# Stepwise changes to an antibody against molybdenum cofactor guanylyltransferase

The target was molybdenum cofactor guanylyltransferase from *Collibacillus ludicampi*.

Target sequence: MGSPKALLPFAGRPLIAHLAERMLRLTDDVVVVTNEAERYHFLQNVRFQADLFPGQGPLAGVQAGLQQIRHEQAWVLGCDLPFVSVDILHRIGKIACEKQADAVIPYDETREYPVMAVYSKRTQQIAYELLRRRENRMRGFISVLTDRGFQIHRVSTEQFRDVDHRLLSFFNMNTPDDYRMALSLWDTFANGL

Starting antibody Fv, with heavy (HC) and light (LC) chains each numbered sequentially: VH: EVQLVESGGGLVQPGGSLRLSCAASGYTISDYPMNWVRQAPGKGLEWMGWIFNNPEYTIYADSVKGRFTFSLDTSKSTAYLQMNSLRAEDTAVYYCARGSYEGAFDYWGQGTLVTVSS VL: DIQMTQSPSSLSASVGDRVTITCKASQNIKKYLAWYQQKPGKAPKALIYSASNLVSGVPYRFSGSGSGTDFTLTISSLQPEDFATYYCQQYNSTPFTFGQGTKVEIK

All structures and all shifts in binding described here came from computation, and none was checked by experiment.

## HC Tyr101His + LC Asn92Arg

We begin in the two CDR3 loops, where HC Tyr101 rested against target Leu7, Pro14 and Phe42, and LC Asn92 hydrogen-bonded to target Asn191. Changing both was predicted to strengthen binding, and the pair was carried forward.

HC His101 kept target Pro14 and Phe42. LC Arg92 still bonded to Asn191 but also reached the target backbone at Trp186 and Asp187, as a long hydrogen-bond donor can. The pose shifted too, giving HC Asp31 a salt bridge with target Arg39. Either change could have been responsible.

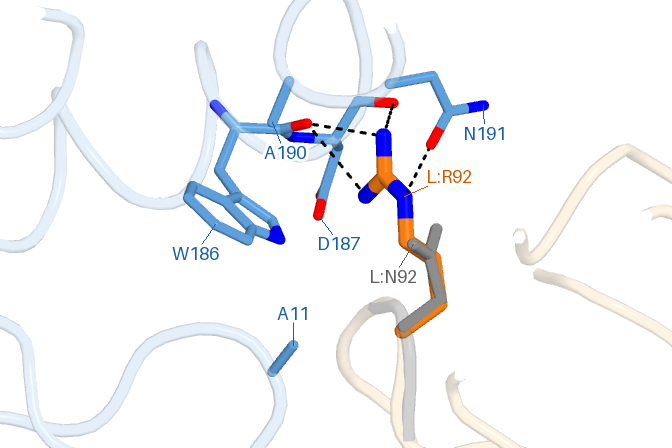
LC Asn92Arg near target Trp186, Asp187 and Asn191, with the old binder laid onto the new pose, the old side chain gray, the new one orange and target residues blue. Here and below, any dashes link polar atoms that lie close in one sampled model; a bond that most other predictions lack is treated as absent in the text.

## HC Asp31Tyr + LC Ser93Phe

HC Asp31 held that salt bridge, and LC Ser93 hydrogen-bonded to target Asp187. With aromatic rings at both sites, predicted binding weakened sharply. No reliable pose emerged, though losing polar partners for charged target residues was a plausible cause.

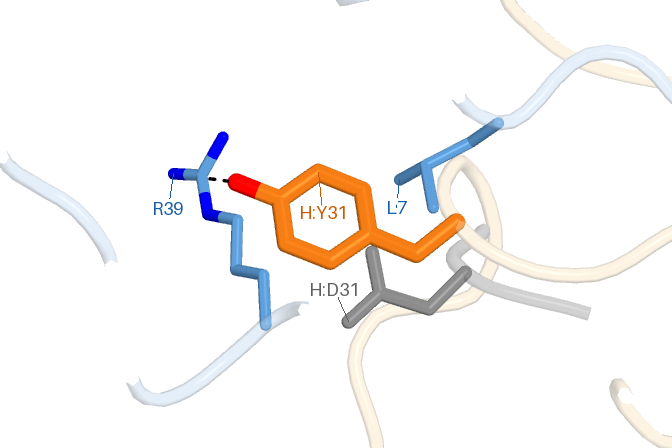
HC Asp31Tyr with target Leu7 and Arg39.

## HC Gly103Tyr + LC Tyr32Val

HC Gly103 grazed target Ala11, Gly12 and Arg13, while LC Tyr32 lay against target Ala11 and His18. This step was expected to reduce affinity greatly. The complex could not be modelled with confidence; perhaps one change crowded CDR-H3, or the other removed useful packing.

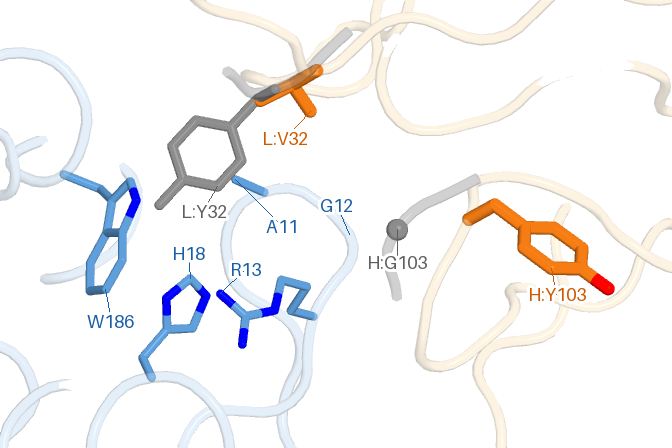
LC Tyr32Val and HC Gly103Tyr with target Ala11, Gly12, Arg13 and His18.

## HC His101Tyr + LC Arg92Gly

HC His101 sat on target Pro14 and Phe42, and LC Arg92 engaged target Trp186, Asp187 and Asn191. Binding was predicted to weaken considerably. The tyrosine regained target Leu7, but the glycine made only faint contact, and LC Asn28 lost its bond to target Asn191. Those missing hydrogen bonds probably mattered.

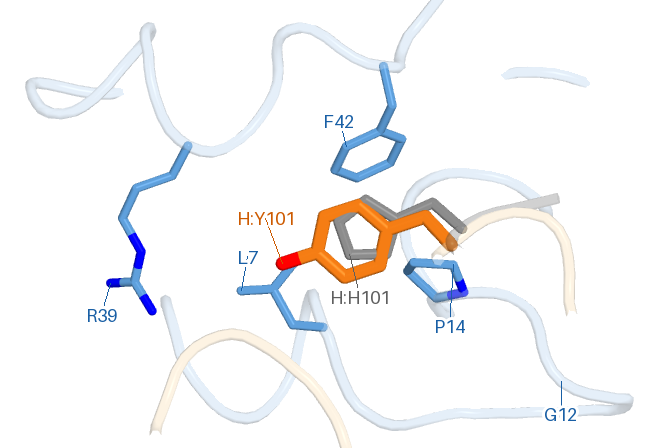
HC His101Tyr with target Leu7, Pro14 and Phe42.

## HC Tyr32Ile + HC His101Leu

HC Tyr32 only brushed target His41, while HC His101 covered target Pro14 and Phe42. A large drop in affinity was expected. The isoleucine found no lasting partner and the leucine kept the histidine's, so the contacts explained little.

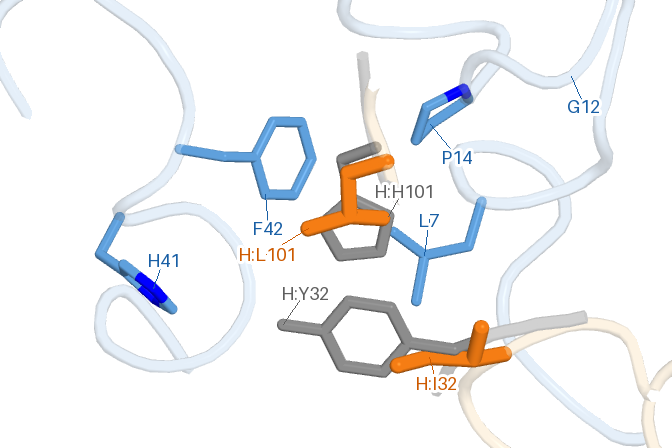
HC His101Leu and HC Tyr32Ile with target Pro14, His41 and Phe42.

## HC Ser100Tyr + LC Asn28Gln

HC Ser100 skimmed target Gly12, and LC Asn28 bonded through its backbone to target Asn191. Enlarging both was predicted to weaken binding severely. Without a dependable pose, crowding in CDR-H3 remained only a guess.

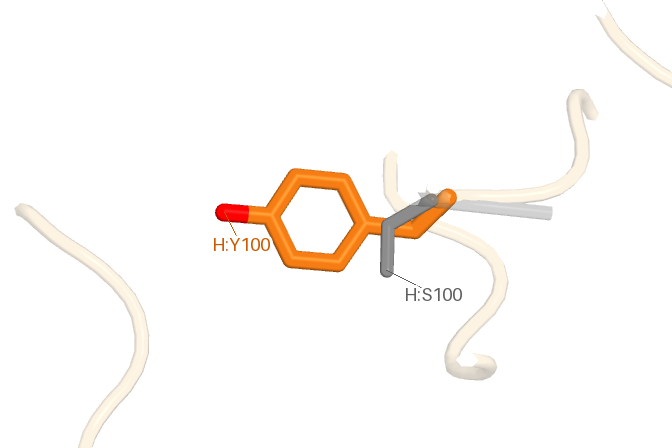
HC Ser100Tyr, with no target residue near enough to draw.

## HC Pro33Ile + HC Asn53Asp

HC Pro33, in CDR-H1, leaned on target Pro9, and HC Asn53, in CDR-H2, hardly met target Pro4. These changes were expected to enhance affinity, and both joined the best design so far.

The isoleucine spanned target Pro9 and Gly12, suggesting that a branched hydrophobic side chain fitted this loop more fully. The aspartate, a good hydrogen-bond acceptor, bonded to target Ser3. Their contributions could not be separated.

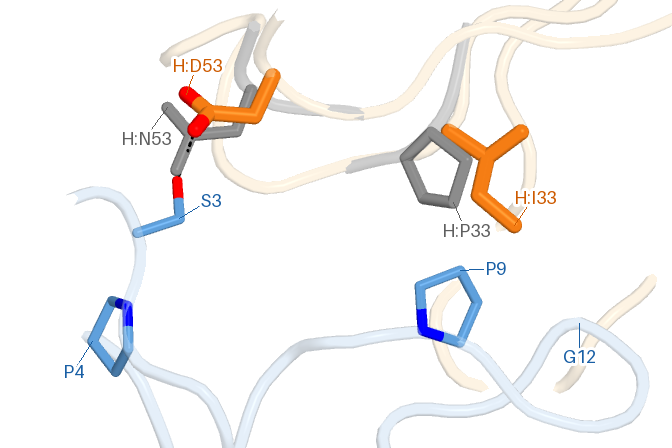
HC Pro33Ile and HC Asn53Asp with target Ser3, Pro4, Pro9 and Gly12.

## HC Asp31Lys + HC Trp50Tyr

HC Asp31 paired with target Arg39, and HC Trp50, in CDR-H2, packed against target Pro9 and Tyr179. Predicted binding weakened. The lysine lost the salt bridge and put a positive charge near Arg39, a likely penalty. The tyrosine kept Pro9 but traded packing on Tyr179 for a hydrogen bond.

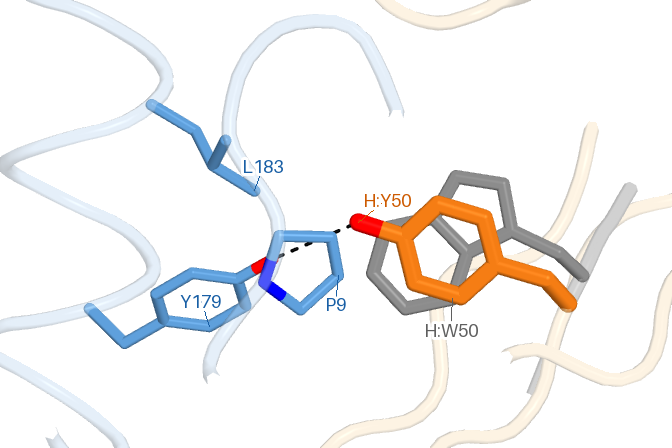
HC Trp50Tyr with target Pro9, Tyr179 and Leu183.

## HC Gly103Glu + LC Asn28Ser

HC Gly103 lightly touched target Gly12 and Arg13, and LC Asn28 had its backbone bond to target Asn191. Affinity was expected to fall steeply, and no trustworthy pose was found. Glutamate might have complemented Arg13, but the loop may have needed glycine's small size or flexibility.

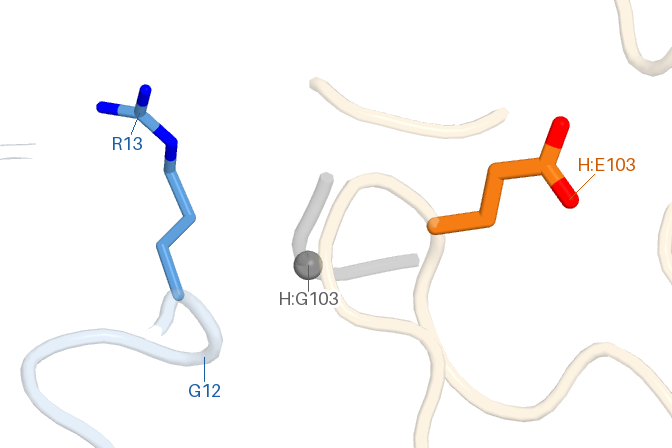
HC Gly103Glu with target Gly12 and Arg13.

## HC Trp50Phe + LC Arg92Ser

HC Trp50 lay on target Pro9 and Tyr179, while LC Arg92 reached target Trp186, Asp187 and Asn191. The smaller replacements were predicted to weaken binding. The phenylalanine kept both partners, but the serine bonded only to Asp187, probably being too short to do more. Elsewhere, HC Phe52 slipped off target Pro9.

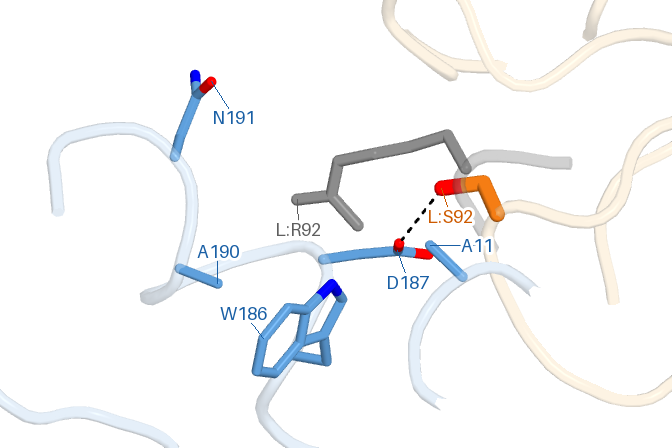
LC Arg92Ser with target Trp186, Asp187 and Asn191.

## HC Asp31Ser + HC Ser100Gly

HC Asp31 formed the salt bridge to target Arg39, and HC Ser100 sat at the edge of target Gly12. Trimming both was expected to reduce affinity markedly. The glycine still grazed Gly12, and the new serine offered Arg39 only a neutral hydrogen bond. Lost charge pairing or a looser CDR-H3 could have been the cause.

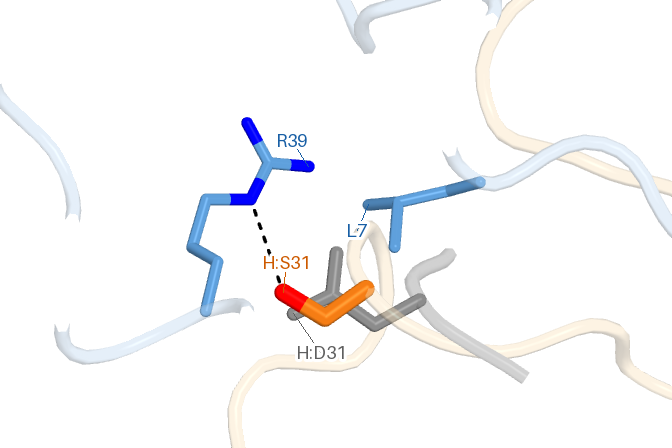
HC Asp31Ser with target Leu7 and Arg39.

## HC Ser30Tyr + HC Glu102Leu

HC Ser30 made slight contact with target Ser3, as did HC Glu102 with target Arg13. The prediction was for weaker binding. Neither replacement gained a firm contact, although removing a negative charge near Arg13 may have cost some attraction.

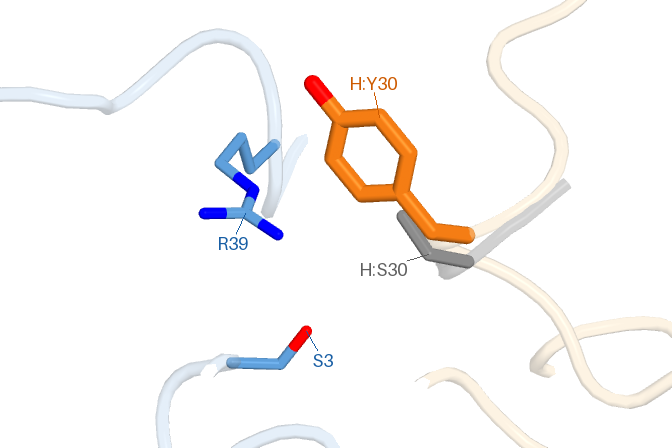
HC Ser30Tyr with target Ser3 and Arg39.

## LC Thr94Ser + LC Pro95Arg

In CDR-L3, LC Thr94 by now scarcely reached target Asp187, and LC Pro95 had no consistent target contact. Together the changes were predicted to strengthen binding, giving a new best design so far.

LC Ser94 bonded to target Asp187 through both backbone and side chain and nestled against target Leu183, which HC Trp50 also regained. LC Arg92 and Ser93 gave up their bonds to Asp187. LC Arg95 found no steady partner, but removing the proline may have let the loop resettle.

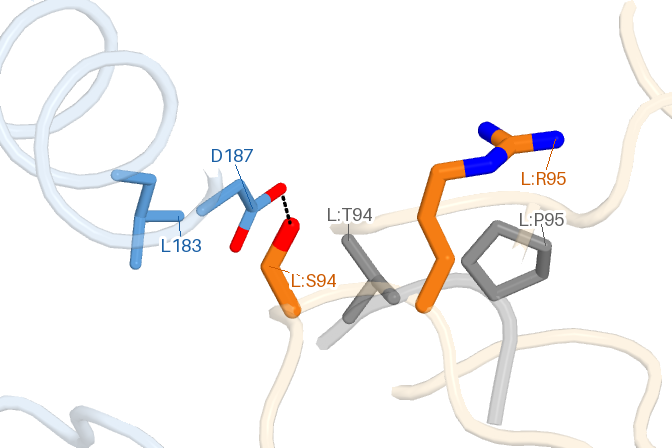
LC Thr94Ser and LC Pro95Arg with target Leu183 and Asp187.

## HC His101Tyr + LC Arg92Asn

HC His101 now bonded through its backbone to target Arg13, besides covering Pro14 and Phe42, and LC Arg92 held target Trp186 and Asn191. Restoring the starting residues was expected to reduce affinity. The tyrosine recovered Leu7 but lost the Arg13 bond, and the asparagine barely reached Asn191. New bonds from LC Tyr32 to target Arg13 and Glu21 apparently did not compensate.

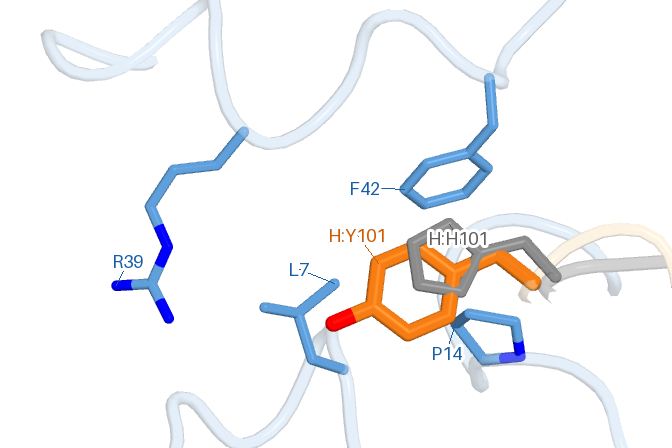
HC His101Tyr with target Leu7, Pro14 and Phe42.

## HC Ile33Val + HC Gly103Arg

HC Ile33 covered target Pro9 and Gly12, and HC Gly103 lay just beside target Gly12 and Arg13. Much weaker binding was predicted. The valine lost Gly12, the arginine made no stable contact, and HC His101 lost its bond to Arg13. As with tyrosine and glutamate, a side chain at HC 103 may have disturbed the loop.

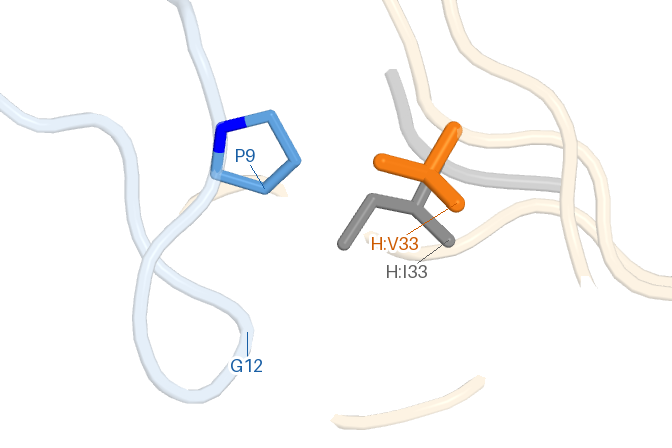
HC Ile33Val with target Pro9 and Gly12.

## HC Tyr57Trp + LC Arg92His

HC Tyr57, in CDR-H2, packed against target Leu8, Pro176 and Tyr179, while LC Arg92 bonded to target Trp186 and Asn191. This pair was expected to reduce affinity substantially. The tryptophan kept the tyrosine's partners, but the histidine held only Asn191. The pose moved, breaking the HC Asp31 salt bridge and pulling HC Trp50 off target Pro9 and Tyr179. Either the bulkier ring or the shorter reach could have caused that.

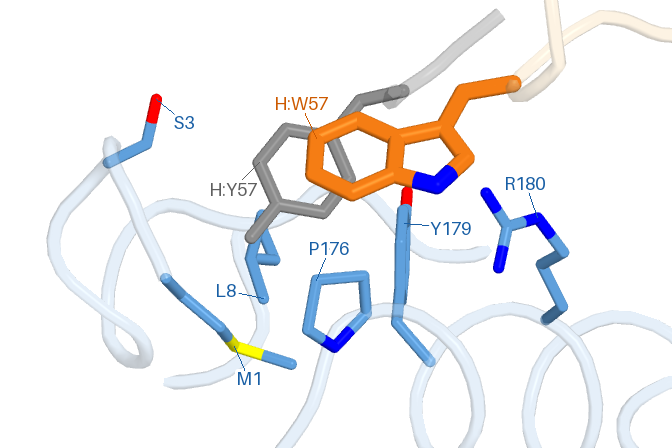
HC Tyr57Trp with target Leu8, Pro176 and Tyr179.

## The resulting design

The best design overall carried HC Pro33Ile + HC Asn53Asp + HC Tyr101His + LC Asn92Arg + LC Thr94Ser + LC Pro95Arg. Its interface was modelled with confidence, and it was predicted to bind far more strongly than the start.

Final sequence: VH: EVQLVESGGGLVQPGGSLRLSCAASGYTISDYIMNWVRQAPGKGLEWMGWIFDNPEYTIYADSVKGRFTFSLDTSKSTAYLQMNSLRAEDTAVYYCARGSHEGAFDYWGQGTLVTVSS VL: DIQMTQSPSSLSASVGDRVTITCKASQNIKKYLAWYQQKPGKAPKALIYSASNLVSGVPYRFSGSGSGTDFTLTISSLQPEDFATYYCQQYRSSRFTFGQGTKVEIK

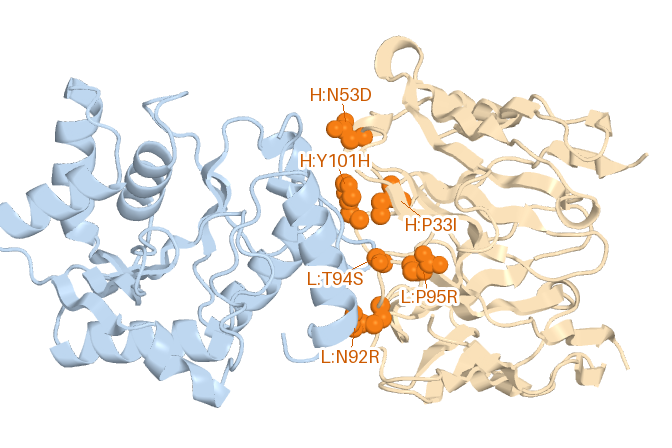
The whole final complex, with the target pale blue, the binder pale orange and side chains that differ from the start as orange spheres.

## What this target wants from a binder

Because changes came in pairs, these preferences are inferences. The predictions favored a hydrophobic core: isoleucine at HC 33 and aromatic HC Trp50, Phe52 and Tyr57, together covering target Leu7 to Pro9, Gly12, Pro176, Tyr179 and Leu183. Beside it, they favored histidine at HC 101 over target Pro14 and Phe42, and an acid at HC 31 facing target Arg39.

Along the target's C-terminal stretch, they favored hydrogen bonding: a long arginine at LC 92 for Trp186 and Asn191, a small serine at LC 94 for Asp187, and LC Asn28 and Lys30 near Asn191.

They disfavored steps that removed the HC 31 acid, shortened LC 92, shrank HC Trp50, or replaced the small CDR-H3 residues Ser100 and Gly103.